Notebook: antibody Fv variants against a Proteus DUF2732 domain-containing protein

Target, DUF2732 domain-containing protein from Proteus: MTFICQDFLYLIIRGLIMSKESDVTDLINAVREDERKSRAVFYAVRLHSLISKITSEQMERPEIVQLVEGEIENIEHQAQEWNYV

Starting antibody Fv, heavy and light chains, each numbered sequentially: VH: QVQLVQSGAEVKKPGSSVKVSCKASGGSISRLVIGWVRQAPGQGLEWVGSVQPQSGLANYARKFQGRVTITADKSSNIAYMELTSLRFEDTAVYYCARLKPSLLEGIPGGLNMDIDVWGQGTTVTVSS VL: QSALTQPPSASGSPGQSVTISCTGTYNNIGGYNPVSWYQQHAGKVPKLMIFEDSKRPSGVPDRFSGSKSGNTASLTVSGLQAEDEADYYCSSFLRNEFVIVFGGGTKLTVL

Co-folded model of the target and the binder:
Amino acid sequence: MTFICQDFLYLIIRGLIMSKESDVTDLINAVREDERKSRAVFYAVRLHSLISKITSEQMERPEIVQLVEGEIENIEHQAQEWNYV
Amino acid sequence: QVQLVQSGAEVKKPGSSVKVSCKASGGSISRLVIGWVRQAPGQGLEWVGSVQPQSGLANYARKFQGRVTITADKSSNIAYMELTSLRFEDTAVYYCARLKPSLLEGIPGGLNMDIDVWGQGTTVTVSS
Amino acid sequence: QSALTQPPSASGSPGQSVTISCTGTYNNIGGYNPVSWYQQHAGKVPKLMIFEDSKRPSGVPDRFSGSKSGNTASLTVSGLQAEDEADYYCSSFLRNEFVIVFGGGTKLTVL
């Protein structure tokens, strides 16, 4: 899957402006780390929000299962949307 | 640069409902967290709740649980806050806000949220 | 009743320093809850001035500084200027409740 191709090309161009191969490698690694952090933040938001909702509404087990199953479906759907962006 | 533009002022009677809209421009709300803050005349800021437009998952301050519904429409890039069973004390300016989440270094599960973009506010007046 | 306690007012003369306190509990400040500060001029929307206790967003002058000790956070405005006259609110995020809580606000007057 090749998403964010335009952003990747922009980063390559910036690396060429810096005129060092080590600078380009450092830039690529910085982008990869930033994406990992962004994904971690995204899922942390989702999980903290779910836990807070379960607790504040004092949900019973069947309600919790339905809530989590719905979130799993949302995550799967969002992964498909990312492919079309 | 994301901007949040809210719907116009509302005058409502006690016991009715209000729905305020918040349209984003300059970026999609899909992956954001959109919050709502209110400020009664001469009073401080008060958190209402938030929604994650991508999942539709919303969280509400305890004070508003049962009376507020916060939603988002990803396709129109609009978030909504609906407050029901209005009371005189619900008279306030209602702001939508973009939240900026971050993870605290060295703290497991250390999620933090700040407000980095505010809408212009929508005045809701509840009077008989 | 605000979850975080701020003095209702503070004042200083131009060029002086003013410190505004924000006191909470272990559960909302002292237990790894970063504090943010918002400035609100009369009739305007709030603006983020400090986040994560002491960090400044781009464009905020370095005469605004933040700190935190135990259950109390502080905003210090040094080199006070007339344009600093505004209401200031502290806040923290309660991740177990997934809500933001605010202080009651402090009206800063420049004499």

The structures and binding effects reported here were all computed from structural models; none was measured.

1. The first variant combined two heavy-chain replacements in CDR-H3, Pro101 to Val and Ile115 to Val. It was predicted to bind worse than the baseline, which stayed as it was. In the baseline, heavy-chain Pro101 lay against target Val41 and Val45, while heavy-chain Ile115 had no lasting contact with the target. The model could not place the variant reliably, so its new contacts were unknown. Valine is apolar like the residues it replaced, and the contacts did not explain the loss or show which replacement caused it.

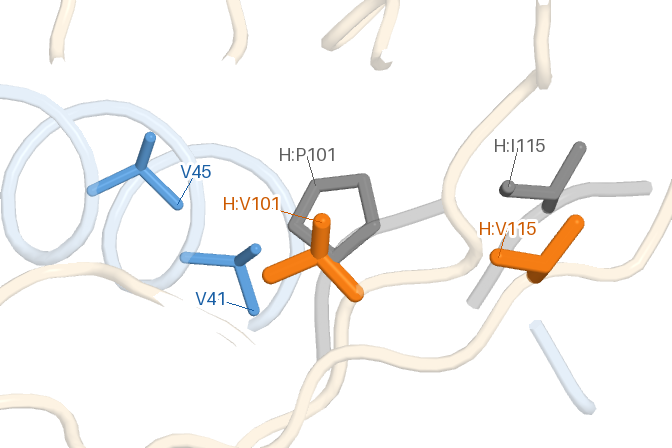
Heavy-chain Pro101 to Val and Ile115 to Val, with the old side chains in gray, the new ones in orange and target Val41 and Val45 in blue. These views use one predicted model apiece and draw its polar contacts as dashes; the text counts only contacts that most of the models share.

2. The next variant carried one light-chain replacement, Phe98 to Val in CDR-L3. It was predicted to destabilize the complex, and the baseline was kept. Light-chain Phe98 had rested on target Val45, His48 and Ser49. No dependable placement was obtained for Val98. A likely reason for the loss is size: valine is much smaller than phenylalanine and has no aromatic ring, so it could cover less of this mostly apolar patch.

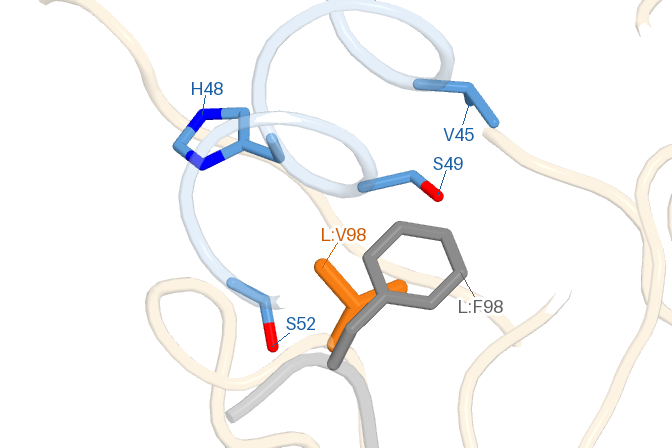
Light-chain Phe98 to Val, laid onto the earlier design's pose, near target Val45, His48, Ser49 and Ser52.

3. Three heavy-chain replacements were made together: Ala58 to Leu and Asn59 to Gln in CDR-H2, and Met113 to Asp in CDR-H3. The variant was computed to be strongly unfavorable, far worse than the baseline, and was not carried forward. Before the change, the backbone of Ala58 hydrogen-bonded to target Lys53, the side chain of Asn59 hydrogen-bonded to Ser49 and its backbone, and Met113 sat against Val45. The variant's own contacts could not be modelled with confidence. Asp113 may have contributed by placing a charge where an apolar side chain had met valine, but the three effects were not separated.

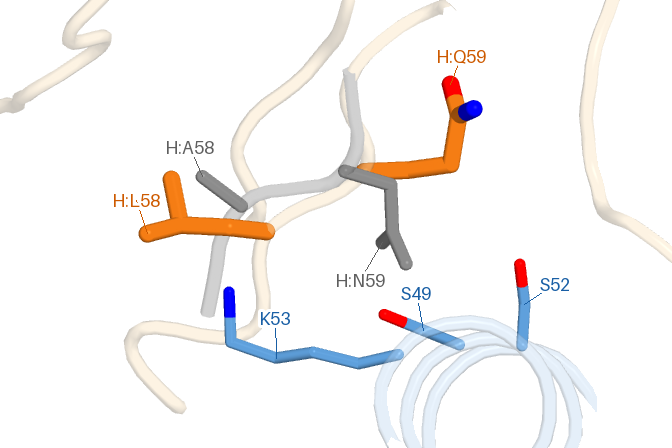
Heavy-chain Asn59 to Gln and Ala58 to Leu, laid onto the earlier design's pose, near target Ser49, Ser52 and Lys53.

4. This variant joined heavy-chain Leu103 to Val in CDR-H3 with two light-chain replacements in CDR-L3, Asn96 to Arg and Phe98 to Asp. It was predicted to be deleterious, leaving the baseline in place. Heavy-chain Leu103 had packed against target Ala40 and Val41, light-chain Phe98 had covered Val45, His48 and Ser49, and light-chain Asn96 had only grazed Ser52. Where the new side chains went was uncertain. Swapping a large aromatic residue for a charged one beside Val45 probably hurt, though the other two replacements may have shared in the loss.

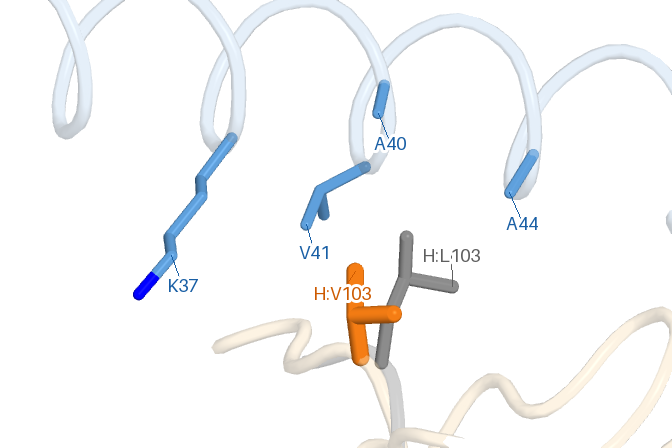
Heavy-chain Leu103 to Val, laid onto the earlier design's pose, near target Lys37, Ala40, Val41 and Ala44.

5. A single heavy-chain replacement followed in CDR-H2, Gln52 to Lys. It was predicted to bind far worse, and the baseline was retained. The neutral Gln52 had packed on target Val45 and Arg46 and hydrogen-bonded to Ser49. The model gave no trustworthy position for Lys52. Charge offers a plausible explanation: lysine brought a second positive group close to target Arg46, where the two would be expected to repel.

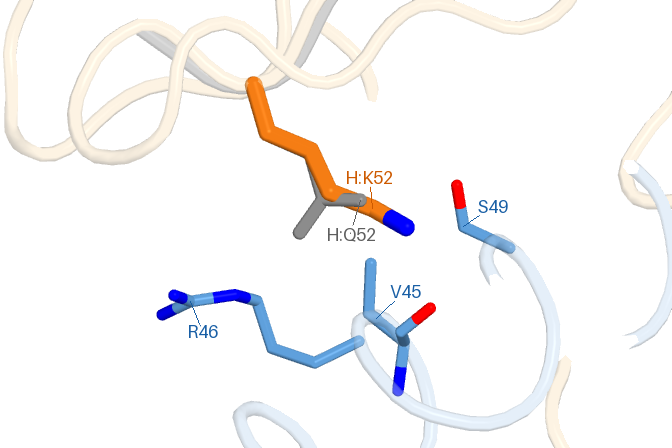
Heavy-chain Gln52 to Lys, laid onto the earlier design's pose, near target Val45, Arg46 and Ser49.

6. Two heavy-chain replacements were paired, Val33 to Met in CDR-H1 and Leu57 to Phe in CDR-H2. The pair was computed to be unfavorable, and the baseline did not change. Leu57 had packed on target Ser49, Leu50 and Lys53, whereas Val33 made only slight contact with Val45. Again the variant lacked a reliable modelled pose. Both new side chains were larger than the old ones, so crowding is a possible cause, but neither replacement was tested alone here.

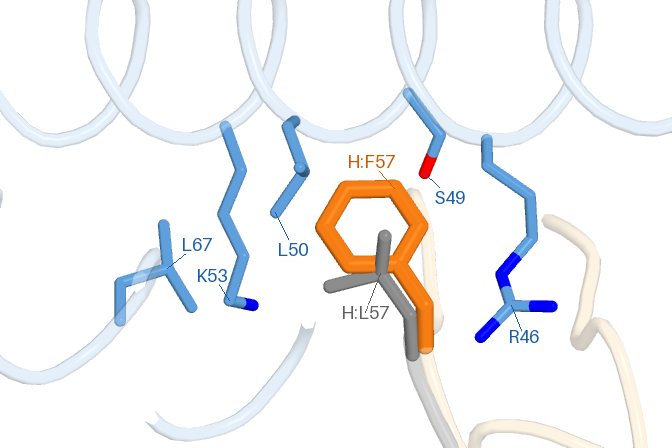
Heavy-chain Leu57 to Phe, laid onto the earlier design's pose, near target Arg46, Ser49, Leu50, Lys53 and Leu67.

7. In CDR-H3 of the heavy chain, Gly109 to Arg was combined with Asp114 to Ser. The variant was predicted to stabilize the complex and became the new baseline. Gly109 had offered only a backbone hydrogen bond to target His48; Arg109 instead packed its side chain on that histidine. Residue 114 had no lasting target contact before or after. The antibody also shifted on the target. Arginine's added contact surface may have helped, although the shift and the second replacement prevented a firm assignment.

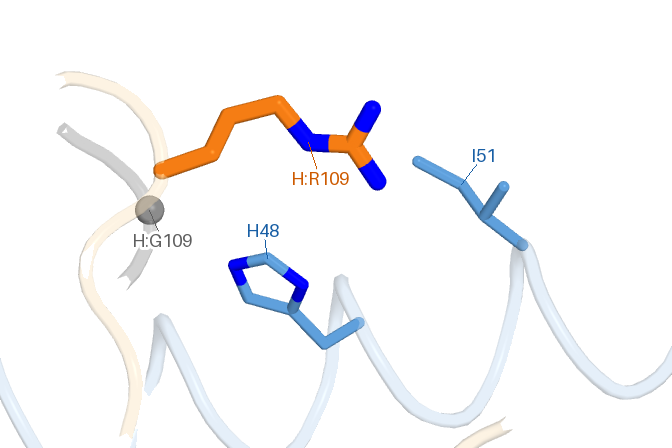
Heavy-chain Gly109 to Arg, near target His48 and Ile51.

8. Heavy-chain Ser102 to Asn in CDR-H3 was combined with light-chain Phe98 to Pro in CDR-L3. This variant was predicted to be severely deleterious, and the baseline was kept. Ser102 had made only marginal contact with target Val41, while Phe98 still covered Val45, His48 and Ser49. The replacements could not be positioned confidently. Proline is smaller than phenylalanine and lacks its aromatic ring, so lost coverage was a reasonable suspect, with Asn102 not ruled out.

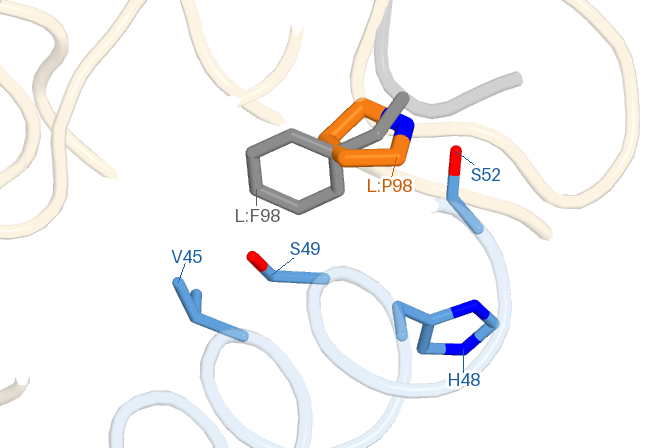
Light-chain Phe98 to Pro, laid onto the earlier design's pose, near target Val45, His48, Ser49 and Ser52.

9. Heavy-chain Arg109 to Gly in CDR-H3, which restored the starting residue, was joined by light-chain Glu97 to Asp in CDR-L3. The variant was predicted to bind worse and was set aside. Arg109 had packed on target His48; Gly109 made a backbone hydrogen bond to Gln78 instead. The backbone bond from light-chain residue 97 moved from target Ser52 to Ser38 as the whole pose shifted. Heavy-chain Gln52 lost its packing on Val45 and Arg46, and the backbone bond from Ala58 to Lys53 disappeared. These losses probably outweighed the new bonds, but they could not be traced to one replacement.

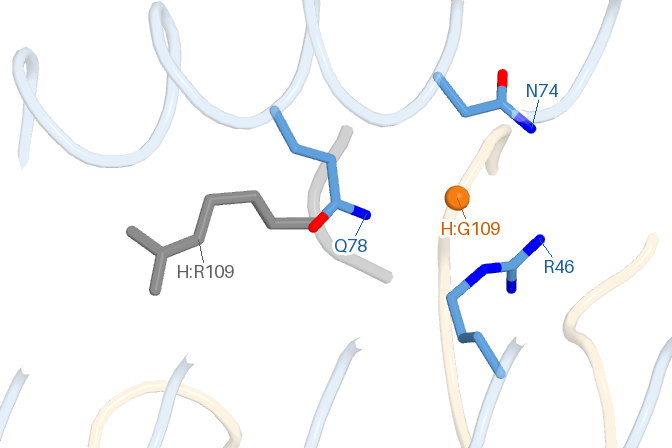
Heavy-chain Arg109 to Gly, with the old binder laid onto the new pose, near target Arg46, Asn74 and Gln78.

10. Three heavy-chain CDR-H3 replacements came together: Ser102 to Thr, Leu103 to Phe and Leu111 to Met. The variant was computed to be unfavorable, so the baseline stood. Phe103 kept Leu103's packing on target Val41 and Ala44 but lost Ala40, and Met111 retained Leu111's contacts with Val45 and His48. Thr102 lost the faint touch that Ser102 had made on Val41. Elsewhere, heavy-chain Arg31 gained a salt bridge with target Glu35, while heavy-chain Asn59 lost its packing on Ser49 and light-chain Arg95 lost its packing on His48. With gains and losses this mixed, the contacts did not settle the cause.

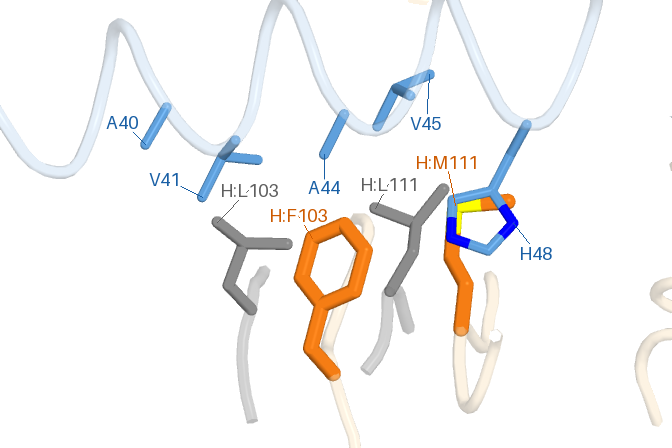
Heavy-chain Leu103 to Phe and Leu111 to Met, near target Ala40, Val41, Ala44, Val45 and His48.

11. One heavy-chain replacement was made in CDR-H2, Ser55 to Asp. It was predicted to be beneficial and was carried forward as the baseline. Ser55 had only brushed target Arg46, Glu71 and Asn74. Asp55 formed a salt bridge with Arg46 and a hydrogen bond to Asn74, despite lying near the like-charged Glu71. Heavy-chain Gln52 and Gln54 also exchanged packing contacts for hydrogen bonds to Arg46 and Gln78, and the backbone bond from Ala58 to Lys53 was lost. The attraction between Asp55 and Arg46 was the likeliest source of the gain.

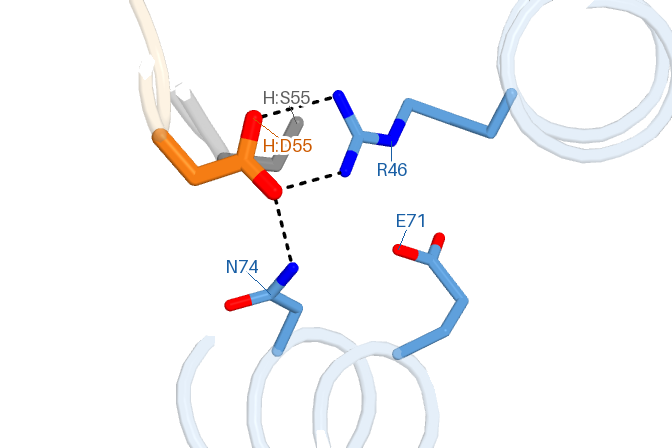
Heavy-chain Ser55 to Asp, near target Arg46, Glu71 and Asn74.

12. Heavy-chain Leu103 to Tyr and Leu111 to Tyr in CDR-H3 were combined with light-chain Asn96 to Thr in CDR-L3. The variant was predicted to bind better and replaced the baseline. Leu103 had packed on target Ala40 and Val41; Tyr103 packed on Lys37 and Val41. Tyr111 kept Leu111's packing on Ala44, Val45 and His48, then added Val41 and a hydrogen bond to His48. Light-chain Asn96 gave up a backbone bond to Ser52, and Thr96 touched the target only lightly. Heavy-chain Arg109 no longer packed on His48. Tyrosine's mix of aromatic surface and a polar hydroxyl may account for the gain, but the three replacements were not isolated.

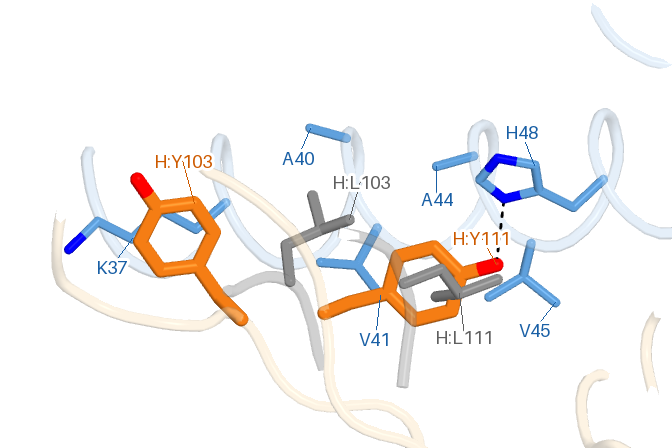
Heavy-chain Leu111 to Tyr and Leu103 to Tyr, near target Lys37, Ala40, Val41, Ala44, Val45 and His48.

13. Heavy-chain Val33 to Ile in CDR-H1 was paired with light-chain Glu97 to Ala in CDR-L3. The pair was computed to be favorable, and it supplied the next baseline. Ile33, like Val33, made only slight contact with target Val45. Light-chain residue 97 kept its backbone hydrogen bond to Ser52 after its acidic side chain was removed. Because the recorded contacts were essentially unchanged, they did not explain the improvement or divide it between the two replacements.

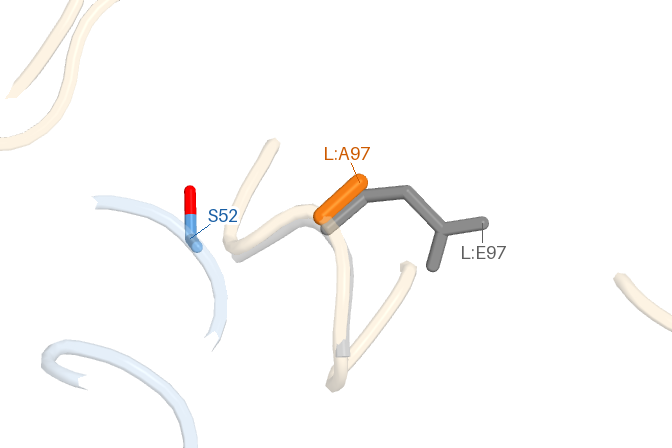
Light-chain Glu97 to Ala, near target Ser52.

14. At the same light-chain position, Ala97 to Leu was made alone. It was predicted to be neutral, about level with the baseline, which was retained. The backbone hydrogen bond to target Ser52 was present with either residue. Leucine's larger apolar side chain added no recorded contact, which would fit a position where the backbone mattered more than the side chain.

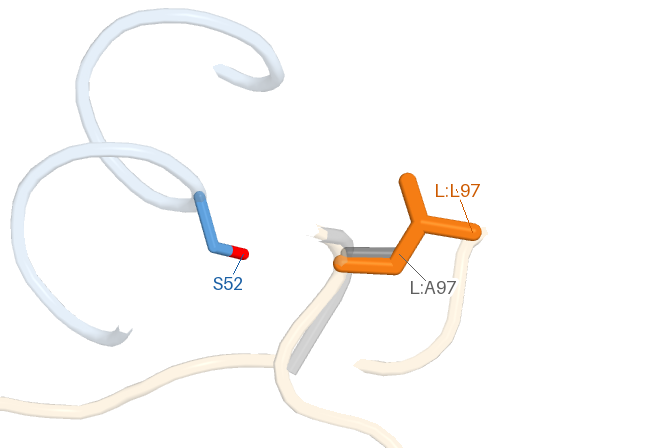
Light-chain Ala97 to Leu, near target Ser52.

15. Light-chain Phe98 to Leu in CDR-L3 was also tested alone. It was predicted to destabilize the complex, and the baseline remained. Phe98 had packed on target Val45, His48 and Ser49, but Leu98 held only Ser49. Light-chain Thr96 gained packing on His48, while heavy-chain Pro101 lost its contact with Val45. Leucine is apolar but smaller and not aromatic, so the loss probably reflected reduced coverage of the valine and histidine.

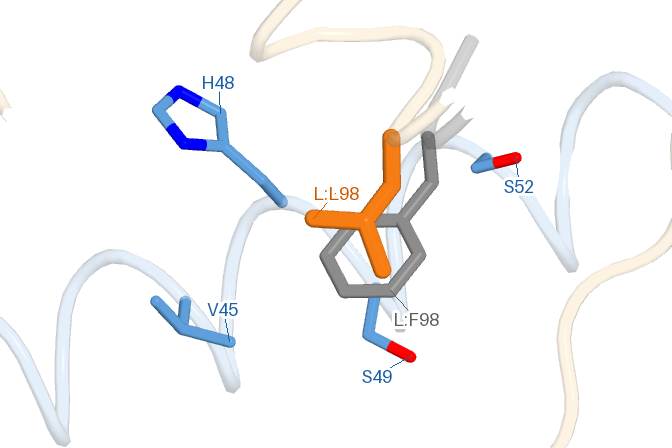
Light-chain Phe98 to Leu, near target Val45, His48, Ser49 and Ser52.

16. The heavy-chain replacement Leu57 to Asp was made alone in CDR-H2. It was predicted to be deleterious and was not adopted. Leu57 had packed on target Arg46, Ser49 and Leu50. Asp57 gained salt bridges with Arg46 and Lys53 and a hydrogen bond to Ser49, yet heavy-chain Asp55 lost its bond to Asn74 and Asn59 lost its bond to the Ser49 backbone. The new charge pairs apparently did not repay the lost apolar packing and neighboring bonds.

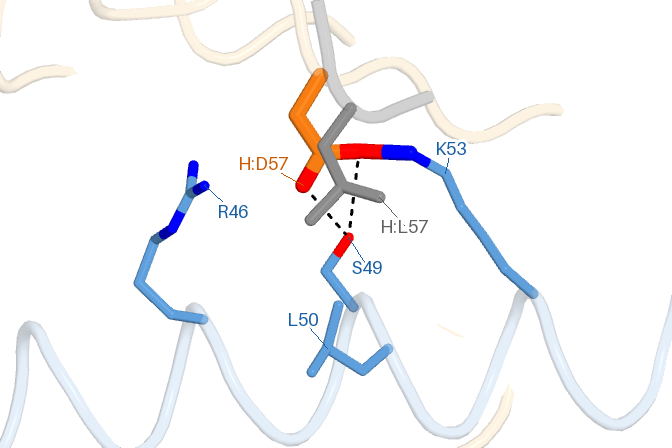
Heavy-chain Leu57 to Asp, near target Arg46, Ser49, Leu50 and Lys53.

The best design was the baseline set by variant 13, predicted to bind far better than the starting antibody: VH: QVQLVQSGAEVKKPGSSVKVSCKASGGSISRLIIGWVRQAPGQGLEWVGSVQPQDGLANYARKFQGRVTITADKSSNIAYMELTSLRFEDTAVYYCARLKPSYLEGIPRGYNMSIDVWGQGTTVTVSS VL: QSALTQPPSASGSPGQSVTISCTGTYNNIGGYNPVSWYQQHAGKVPKLMIFEDSKRPSGVPDRFSGSKSGNTASLTVSGLQAEDEADYYCSSFLRTAFVIVFGGGTKLTVL

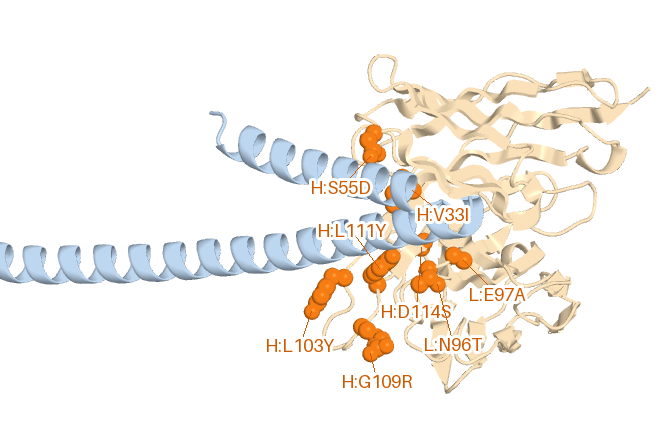
The whole final complex, with the target in pale blue, the binder in pale orange and the side chains that differ from the start as orange spheres.

The predictions favored a binder that covered the helical stretch of the target from Lys37 to Ser52 with apolar and aromatic side chains, and placed polar groups at its edge. Light-chain position 98 gave the clearest lesson: phenylalanine covered Val45, His48 and Ser49, and valine and leucine were each worse alone. Aspartate and proline also appeared only in losing combinations. Heavy-chain position 57 favored leucine over aspartate, even though aspartate formed salt bridges; phenylalanine there was tested only within a losing pair.

Charge had to suit its surroundings. Heavy-chain Asp55 was favored beside target Arg46, whereas lysine at position 52, near the same arginine, was strongly disfavored against glutamine. Heavy-chain Asn59 hydrogen-bonded to Ser49 and is worth keeping, though its replacement by glutamine was never isolated.

Tyrosine at heavy-chain positions 103 and 111 suited the surface around Val41, Val45 and His48, with the caution that both arrived together and alongside a light-chain change. Light-chain position 97 tolerated alanine or leucine while its backbone bonded to Ser52. The benefit of heavy-chain Arg109 remained uncertain, since its contact with His48 was later lost. Overall, the predictions advise against shrinking light-chain Phe98, adding positive charge beside Arg46, or trading heavy-chain Leu57's packing for charge.